# Minibinder variants against a bacterial single-strand-binding protein

The target is bacterial single-strand-binding protein/primosomal replication protein n.

Target sequence: MMVYGNLATQPLKKISKSTNKAYFEFRIAESQRGQDSQPTWYTCRVMKETMPELTKGDFVKVTGKLKADFYLSREGKPTGTLLIIAFEAAKIAKPQALSVAEEG

Starting binder sequence: GEGPFNEDDLKQLPPIFRALAERVKRGGRKALKRKTFSEEELKDFASARELRREMRLFLRVLSKILQ

A model of the two together, with the target as the first chain:
């Protein structure tokens, strides 16, 4: 799958417990078309040992495999997250149509 | 406060989410310690937008079960 959005967090290095491999995790907010929609949130994981050249606020294109991750929050509430295991995550120029829909 | 749970809530869920909701109904919060669905398990959703919509419905049903 392919998603366009803004980085909401700085990438953080993490180590997979199951593989002992490093990865970088960040969240992106995908802007929705129209004014009646909230942004869609994804958690992205880049399975590389080198910090991606991405900074909070960057507009990015993420390509990867989609997963749905469910757990209880710290407050004990059911929570679900769209997770992308990224093949590619790259900073790009922001298209005009997406910019118009993004800001609320 | 999502209103009371009823069995018809389960019938509206996709099979993979219904199965997890039924486990939570039987086992409570412990049954939802963590579950990740793979791309293959999610293949029948037509889009990420549809998946997100069904996830939101599913979470609402879980909240009814656990309240």
């Amino acid at each position: 799958m392919m998603v366009y959005g803004n980085l909401a967090t700085q990438p953080l290095k993490k180590i997979s417990k199951s593989t002992n491999k490093a990865y970088f995790e960040f969240r992106i907010a995908e802007s929705q078309r129209g004014q009646d929609s909230q942004p869609t949130w994804y958690t992205c994981r880049v399975m590389k040992e080198t910090m991606p050249e991405l900074t909070k606020g960057d507009f990015v294109k993420v390509t990867g495999k989609l997963k749905a991750d469910f757990y209880l929050s710290r407050e004990g509430k059911p929570t679900g997250t769209l997770l992308i295991i990224a093949f590619e995550a790259a900073k790009i120029a922001k298209p005009q149509a997406l910019s118009v829909a993004e800001e609320g | 406060g999502e209103g009371p749970f009823n069995e018809d809530d389960l019938k509206q869920l996709p099979p993979i989410f219904r199965a997890l909701a039924e486990r939570v109904k039987r086992g409570g919060r412990k049954a939802l310690k963590r579950k990740t669905f793979s791309e293959e398990e999610l293949k029948d959703f037509a889009s990420a937008r549809e998946l997100r919509r069904e996830m939101r419905l599913f979470l609402r049903v879980l909240s009814k079960i656990l309240q």

All structures and outcomes here come from comparing computed models, not from measurements.

## Binder helices and the target's F70 and P78

Round 1. Suppose the binder's helix 2 takes the swap F17->K. Is that an upgrade for predicted binding?

Result: No, a large downgrade. F17 rests against the target's F70, and with lysine the model finds no reliable placement for the binder. A charge probably suits this aromatic patch poorly. The starting design remains the baseline, the best design so far.

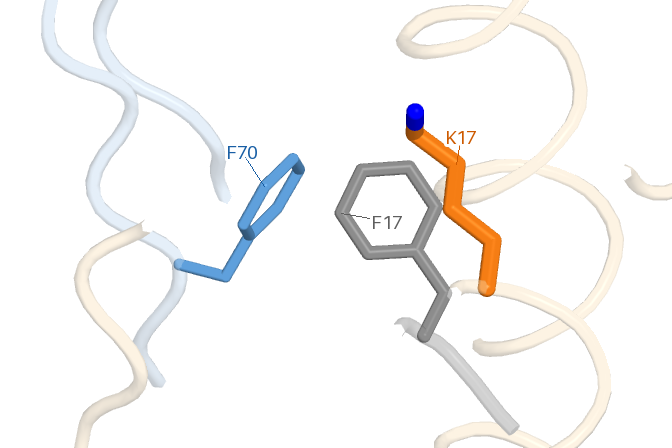
F17->K beside target F70, with the old side chain gray, the new one orange and target residues blue. Dashes in these pictures mark polar contacts in a single prediction; the text goes by what most predictions agree on, which may be fewer bonds.

Round 2. Imagine the baseline with only S63->R, in helix 4. How does its predicted affinity compare?

Result: Higher, and this becomes the baseline. Serine only grazes the target's P78, while the longer arginine lies against it, which may explain the gain. Elsewhere, binder A48 and R49 pick up target Y42 and Q32 respectively, and binder R52 stops packing against target T40.

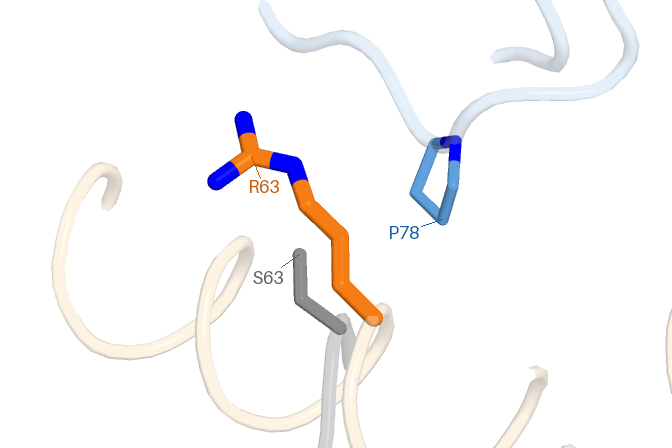
S63->R beside target P78.

## The paired strands and neighboring helix 4

Round 3. Does S38->D, in the loop after the binder's strand, compromise recognition of the target?

Result: No, predicted recognition is about the same, and the baseline stays. Aspartate trades a faint contact with target L66 for a salt bridge to target K67. The cost of shedding water may offset that attraction.

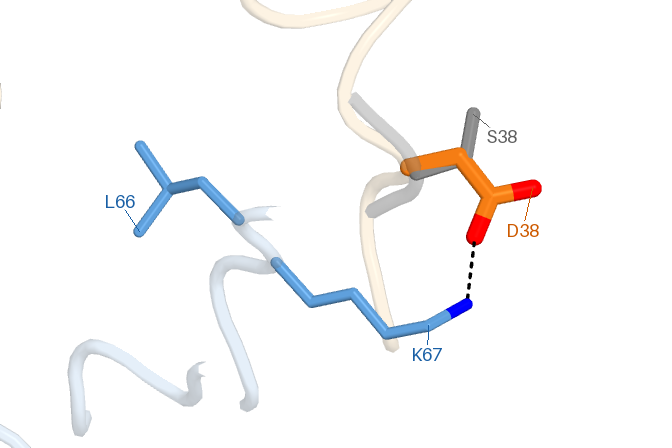
S38->D with target L66 and K67.

Round 4. Suppose helix 4 carries R52->H. Is that an upgrade for modelled binding?

Result: No, more of a wash, so it is not kept. Arginine hydrogen-bonds to the backbone of target P39, whereas histidine leans on target L82, apparently an even exchange.

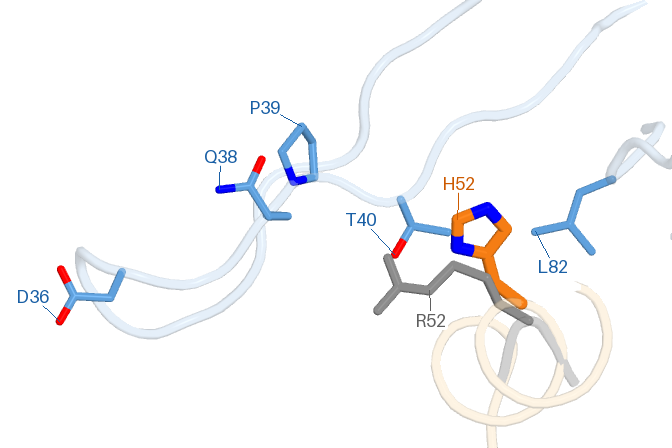
R52->H with target D36, Q38, P39, T40 and L82.

Round 5. Imagine changing only F37->S, in the binder's strand. How does expected affinity compare?

Result: Lower than the baseline's. Serine keeps the backbone hydrogen bond to target A68 but loses the ring's contact with target F70, and binder E39 loses its backbone pairing with target L66. The ring probably helps seat the strand.

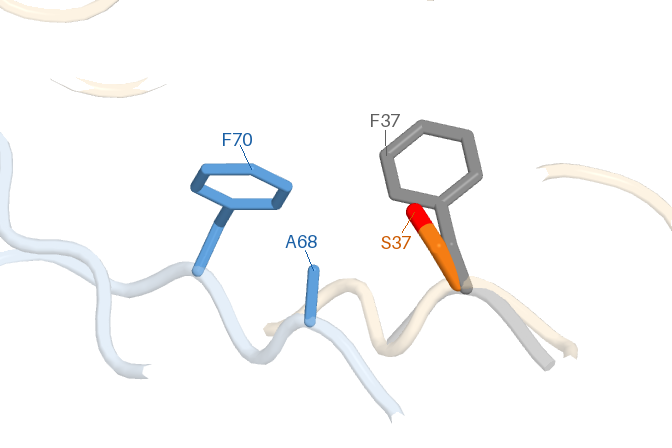
F37->S with target A68 and F70.

Round 6. Does L51->Y, in helix 4, compromise recognition?

Result: Yes, predicted recognition suffers badly. Leucine sits against target L82, while tyrosine meets target L66 instead. Binder M55 loses target A68 and T81, and binder R49 stops packing against target Q32, suggesting that the bulky ring displaces the helix.

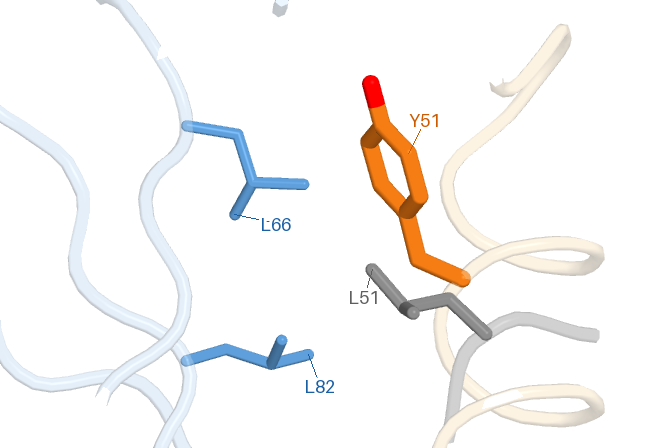
L51->Y with target L66 and L82.

Round 7. Suppose the strand takes F37->D. Is that an upgrade for predicted binding?

Result: No, a large downgrade. The position loses target A68 and F70 and makes a backbone hydrogen bond to target K67. Binder T36 now pairs with A68, while binder K35 loses its pairing with F70 and binder R34 its salt bridge to target D69. The strand appears to slip out of register.

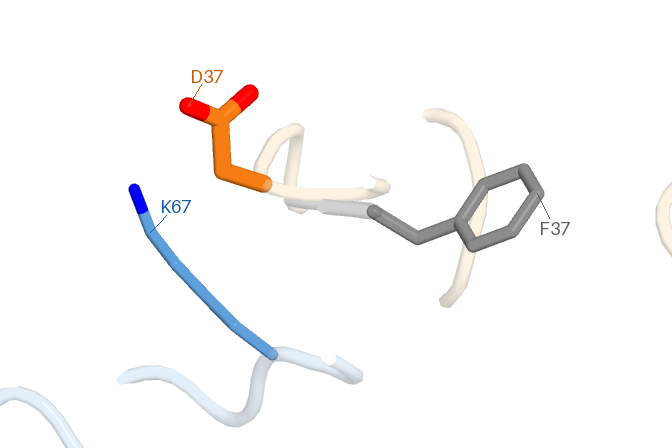
F37->D near target K67, with the old binder laid onto the new pose.

Round 8. Imagine a version differing only by L51->D, in helix 4. How does computed affinity compare?

Result: Far lower. Leucine's nonpolar contact with target L82 gives way to a binder the model cannot place with confidence. Burying a carboxylate here is probably costly. The round 2 baseline stands.

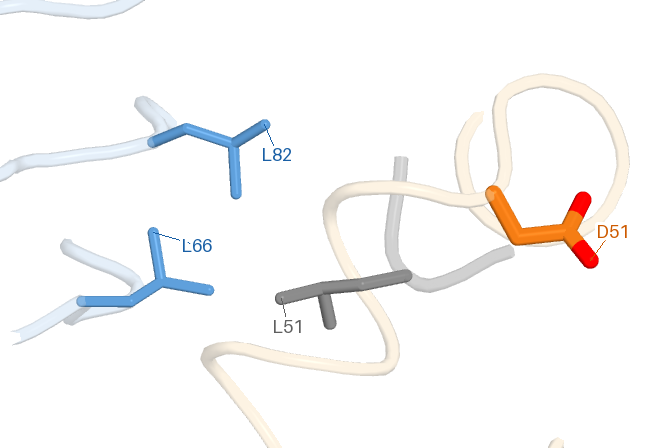
L51->D near target L66 and L82, with the variant laid onto the earlier design's pose.

## The loop and helices around the strand

Round 9. Does R29->H, in the loop before the strand, compromise recognition?

Result: No, predicted recognition is essentially unaffected, and R29 stays. Both residues lie against target L72, but only arginine hydrogen-bonds to the backbone of target G76. That bond seems to add little.

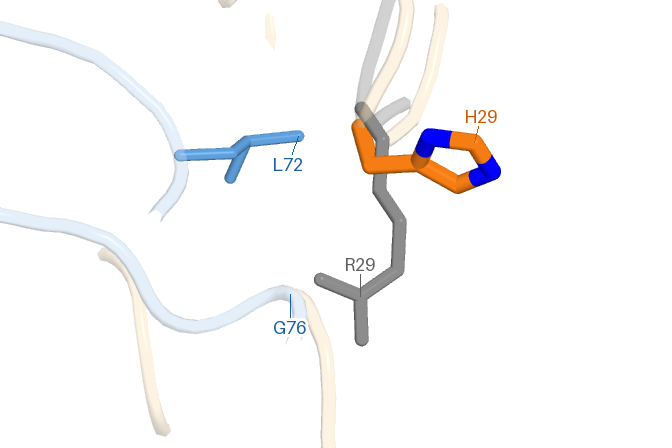
R29->H with target L72 and G76.

Round 10. Suppose E39->Y in helix 3 comes with M55->N in helix 4. Is that an upgrade for modelled binding?

Result: No, a large downgrade, with no dependable docking. In the baseline, E39 touches target K65 and hydrogen-bonds to L66, while M55 nestles among target A68, F70, G80, T81 and L82. Short, polar asparagine plausibly fills that site poorly, but the swaps cannot be judged separately.

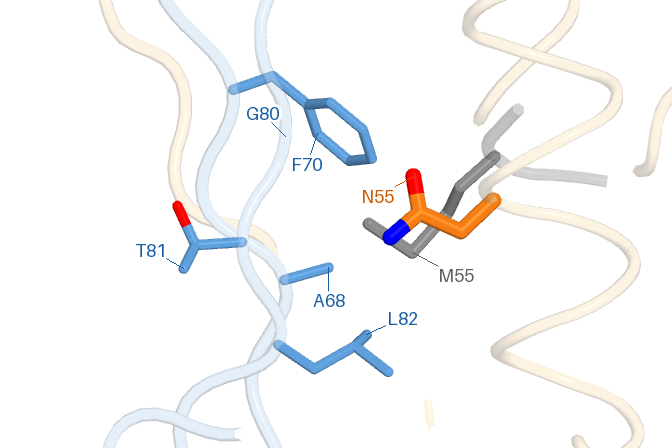
M55->N with target A68, F70, G80, T81 and L82.

Round 11. Imagine R34->P in the loop together with E39->L in helix 3. How does predicted affinity compare?

Result: Lower, so neither is kept. Proline gives up the salt bridge to target D69 and only brushes F70 and Y71. Leucine retains backbone pairing with target L66 but loses glutamate's other bond to it and the K65 contact. Binder R49 also loses its hydrogen bond to target Q32. Either swap could be responsible.

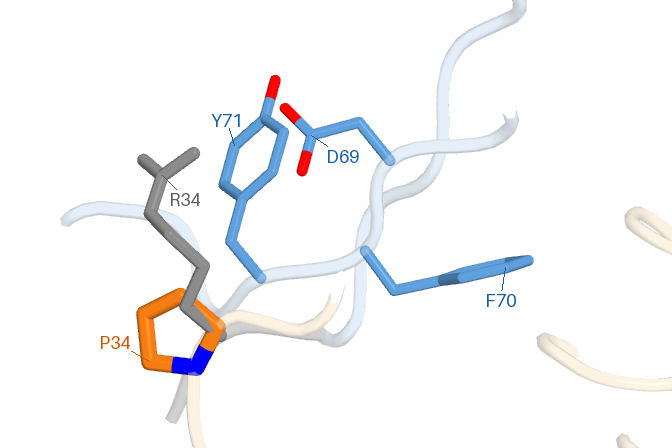
R34->P with target D69, F70 and Y71.

Round 12. Does R52->Q, in helix 4, compromise recognition?

Result: No, predicted recognition improves, giving a new baseline. Instead of bonding to the backbone of target P39, glutamine bonds to that of W41 and fits against T40 and L82. Histidine also reaches L82 without benefit, so glutamine's amide geometry may be what matters. Binder F37 gains packing with target A68, and binder R49 trades a hydrogen bond to target Q32 for one to the Q38 backbone.

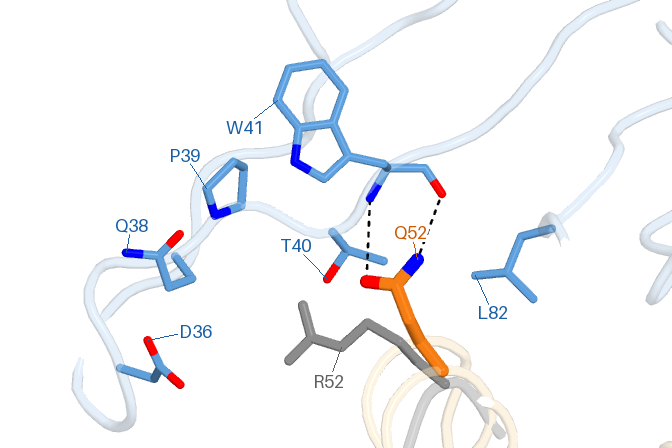
R52->Q with target D36, Q38, P39, T40, W41 and L82.

Round 13. Suppose K35->Y in the strand joins E39->W in helix 3. Is that an upgrade for expected binding?

Result: No, a downgrade. The positions keep their backbone bonds to target F70 and L66 respectively. Tryptophan adds packing against L66, and binder L32 against target L72, but binder Q52 loses its bond to target W41. That loss may outweigh the added contact.

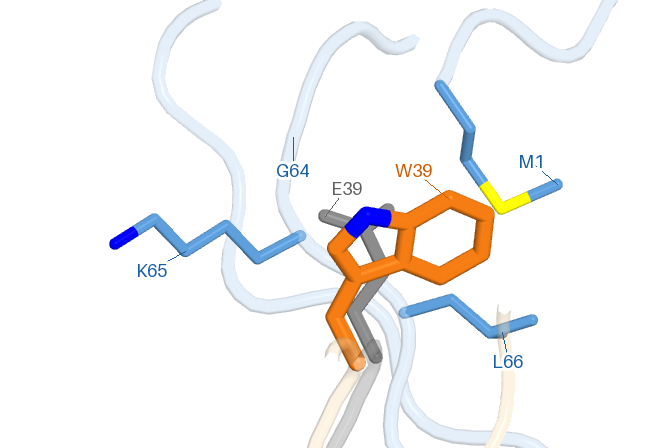
E39->W with target M1, G64, K65 and L66.

Round 14. Imagine only R49->Q, in helix 4. How does modelled affinity compare?

Result: Roughly unchanged, and the baseline holds. Glutamine still touches target Q32 but drops arginine's hydrogen bonds to Q38 and T40. Binder Q52 loses target L82 and gains a bond to the P39 backbone, perhaps compensating.

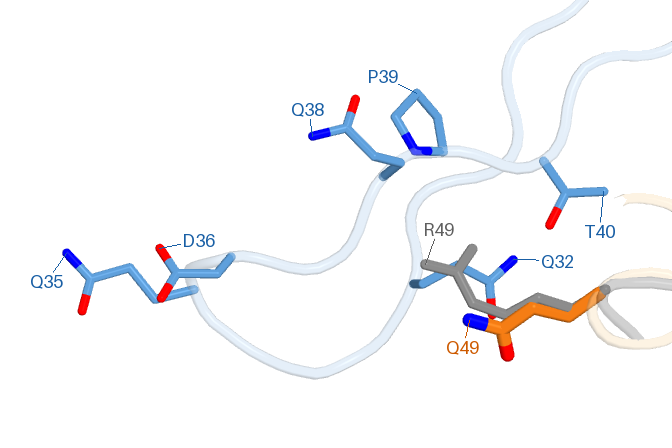
R49->Q with target Q32, Q35, D36, Q38, P39 and T40.

Round 15. Does K33->F in the loop, combined with F37->E in the strand, compromise recognition?

Result: Yes, predicted recognition is compromised. K33 only skims target Y71 and L72, and its replacement finds no lasting contact. Glutamate loses F37's hold on target A68 and F70, barely reaching K67. Rounds 5 and 7 make position 37 the likelier cause, though this pair does not isolate it.

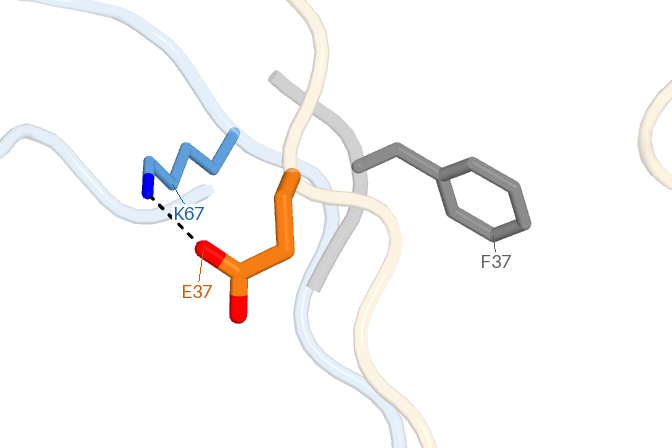
F37->E near target K67, with the old binder laid onto the new pose.

## Helix 4's face and the target's strand edge

Round 16. Suppose helix 4 takes both L51->I and L62->A. Is that an upgrade for predicted binding?

Result: Yes, an upgrade, and both enter the baseline. Isoleucine keeps the contact with target L82, while alanine largely withdraws from target P78. Binder L20 now meets target F70, and binder L32 gains packing and backbone pairing with target L72. The binder may settle more snugly, though neither swap can take the credit alone.

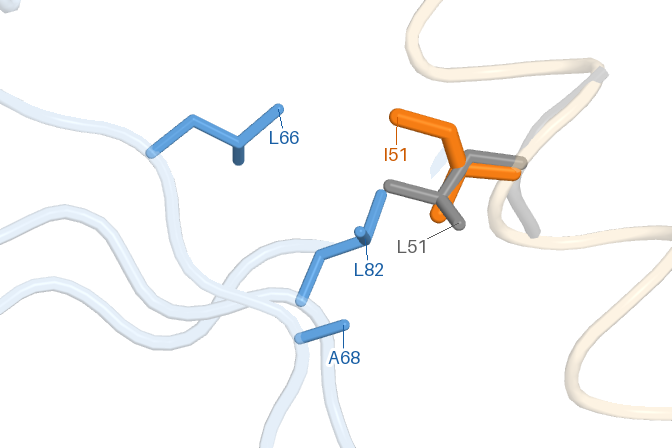
L51->I with target L66, A68 and L82.

Round 17. Imagine E39->F in helix 3 alongside A48->L in helix 4. How does computed affinity compare?

Result: Far lower, so neither is kept. Position 39 retains its backbone bond to target L66. Leucine extends alanine's contact with target Y42 to M1 and L66, but binder R49 loses target Q32 and T40. Crowding by either larger side chain is a possible cause.

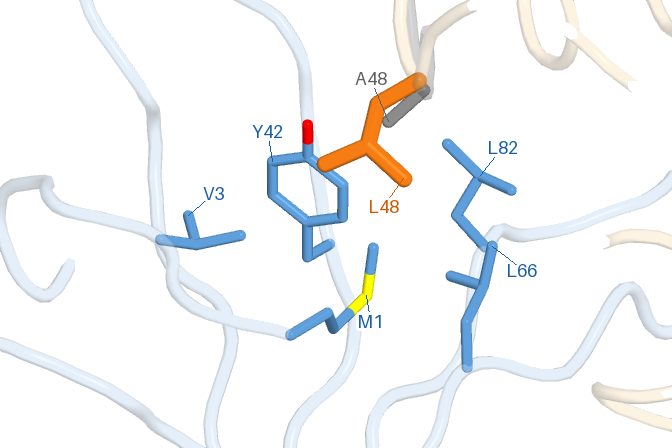
A48->L with target M1, V3, Y42, L66 and L82.

Round 18. Does the strand swap K35->Y alone compromise recognition?

Result: No, predicted recognition is about the same, and K35 stays. Both residues pair with target F70 through the backbone, which needs no particular side chain. This points to E39->W as the problem in round 13, although the baselines differ.

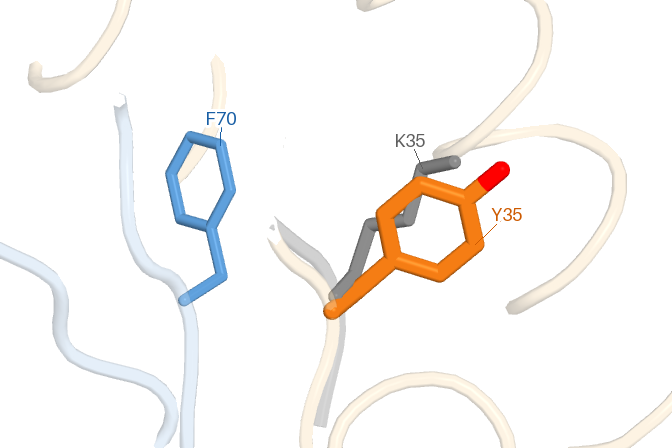
K35->Y beside target F70.

## The whole interface

The best variant is that of round 16, carrying L51->I, R52->Q, L62->A and S63->R. It is predicted to bind far better than the start, with a confidently modelled interface.

Its sequence: GEGPFNEDDLKQLPPIFRALAERVKRGGRKALKRKTFSEEELKDFASAREIQREMRLFLRVARKILQ

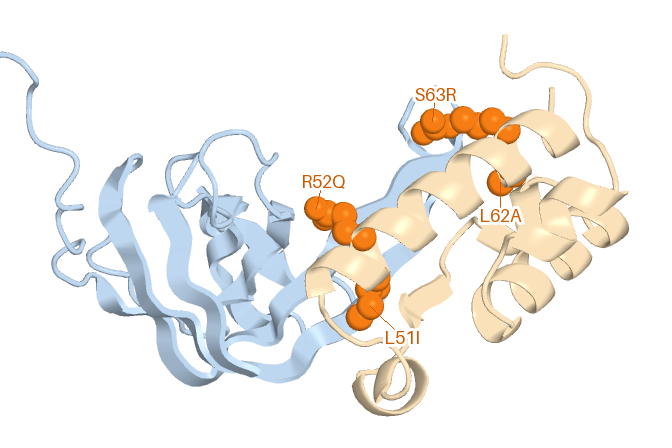
The final complex, with the target pale blue, the binder pale orange and side chains that differ from the start as orange spheres.

What does this target want from a binder? The predictions favor backbone pairing from binder positions 32, 35, 37 and 39 to target L72, F70, A68 and L66, backed by nonpolar packing. Phenylalanines at binder 17 and 37 cover target F70, joined by binder L20, M55, F58 and L59. Along helix 4, they favor leucine or isoleucine at 51 against target L82, glutamine at 52 for the backbone of target W41, and arginine at 63 against target P78.

Binder positions 29, 35, 38 and 49 tolerate the swaps tried. The predictions disfavor a charge at 17, 37 or 51, serine at 37 and tyrosine at 51. Hydrophobic replacements for E39, asparagine at 55 and leucine at 48 also look risky, though that evidence comes only from paired swaps.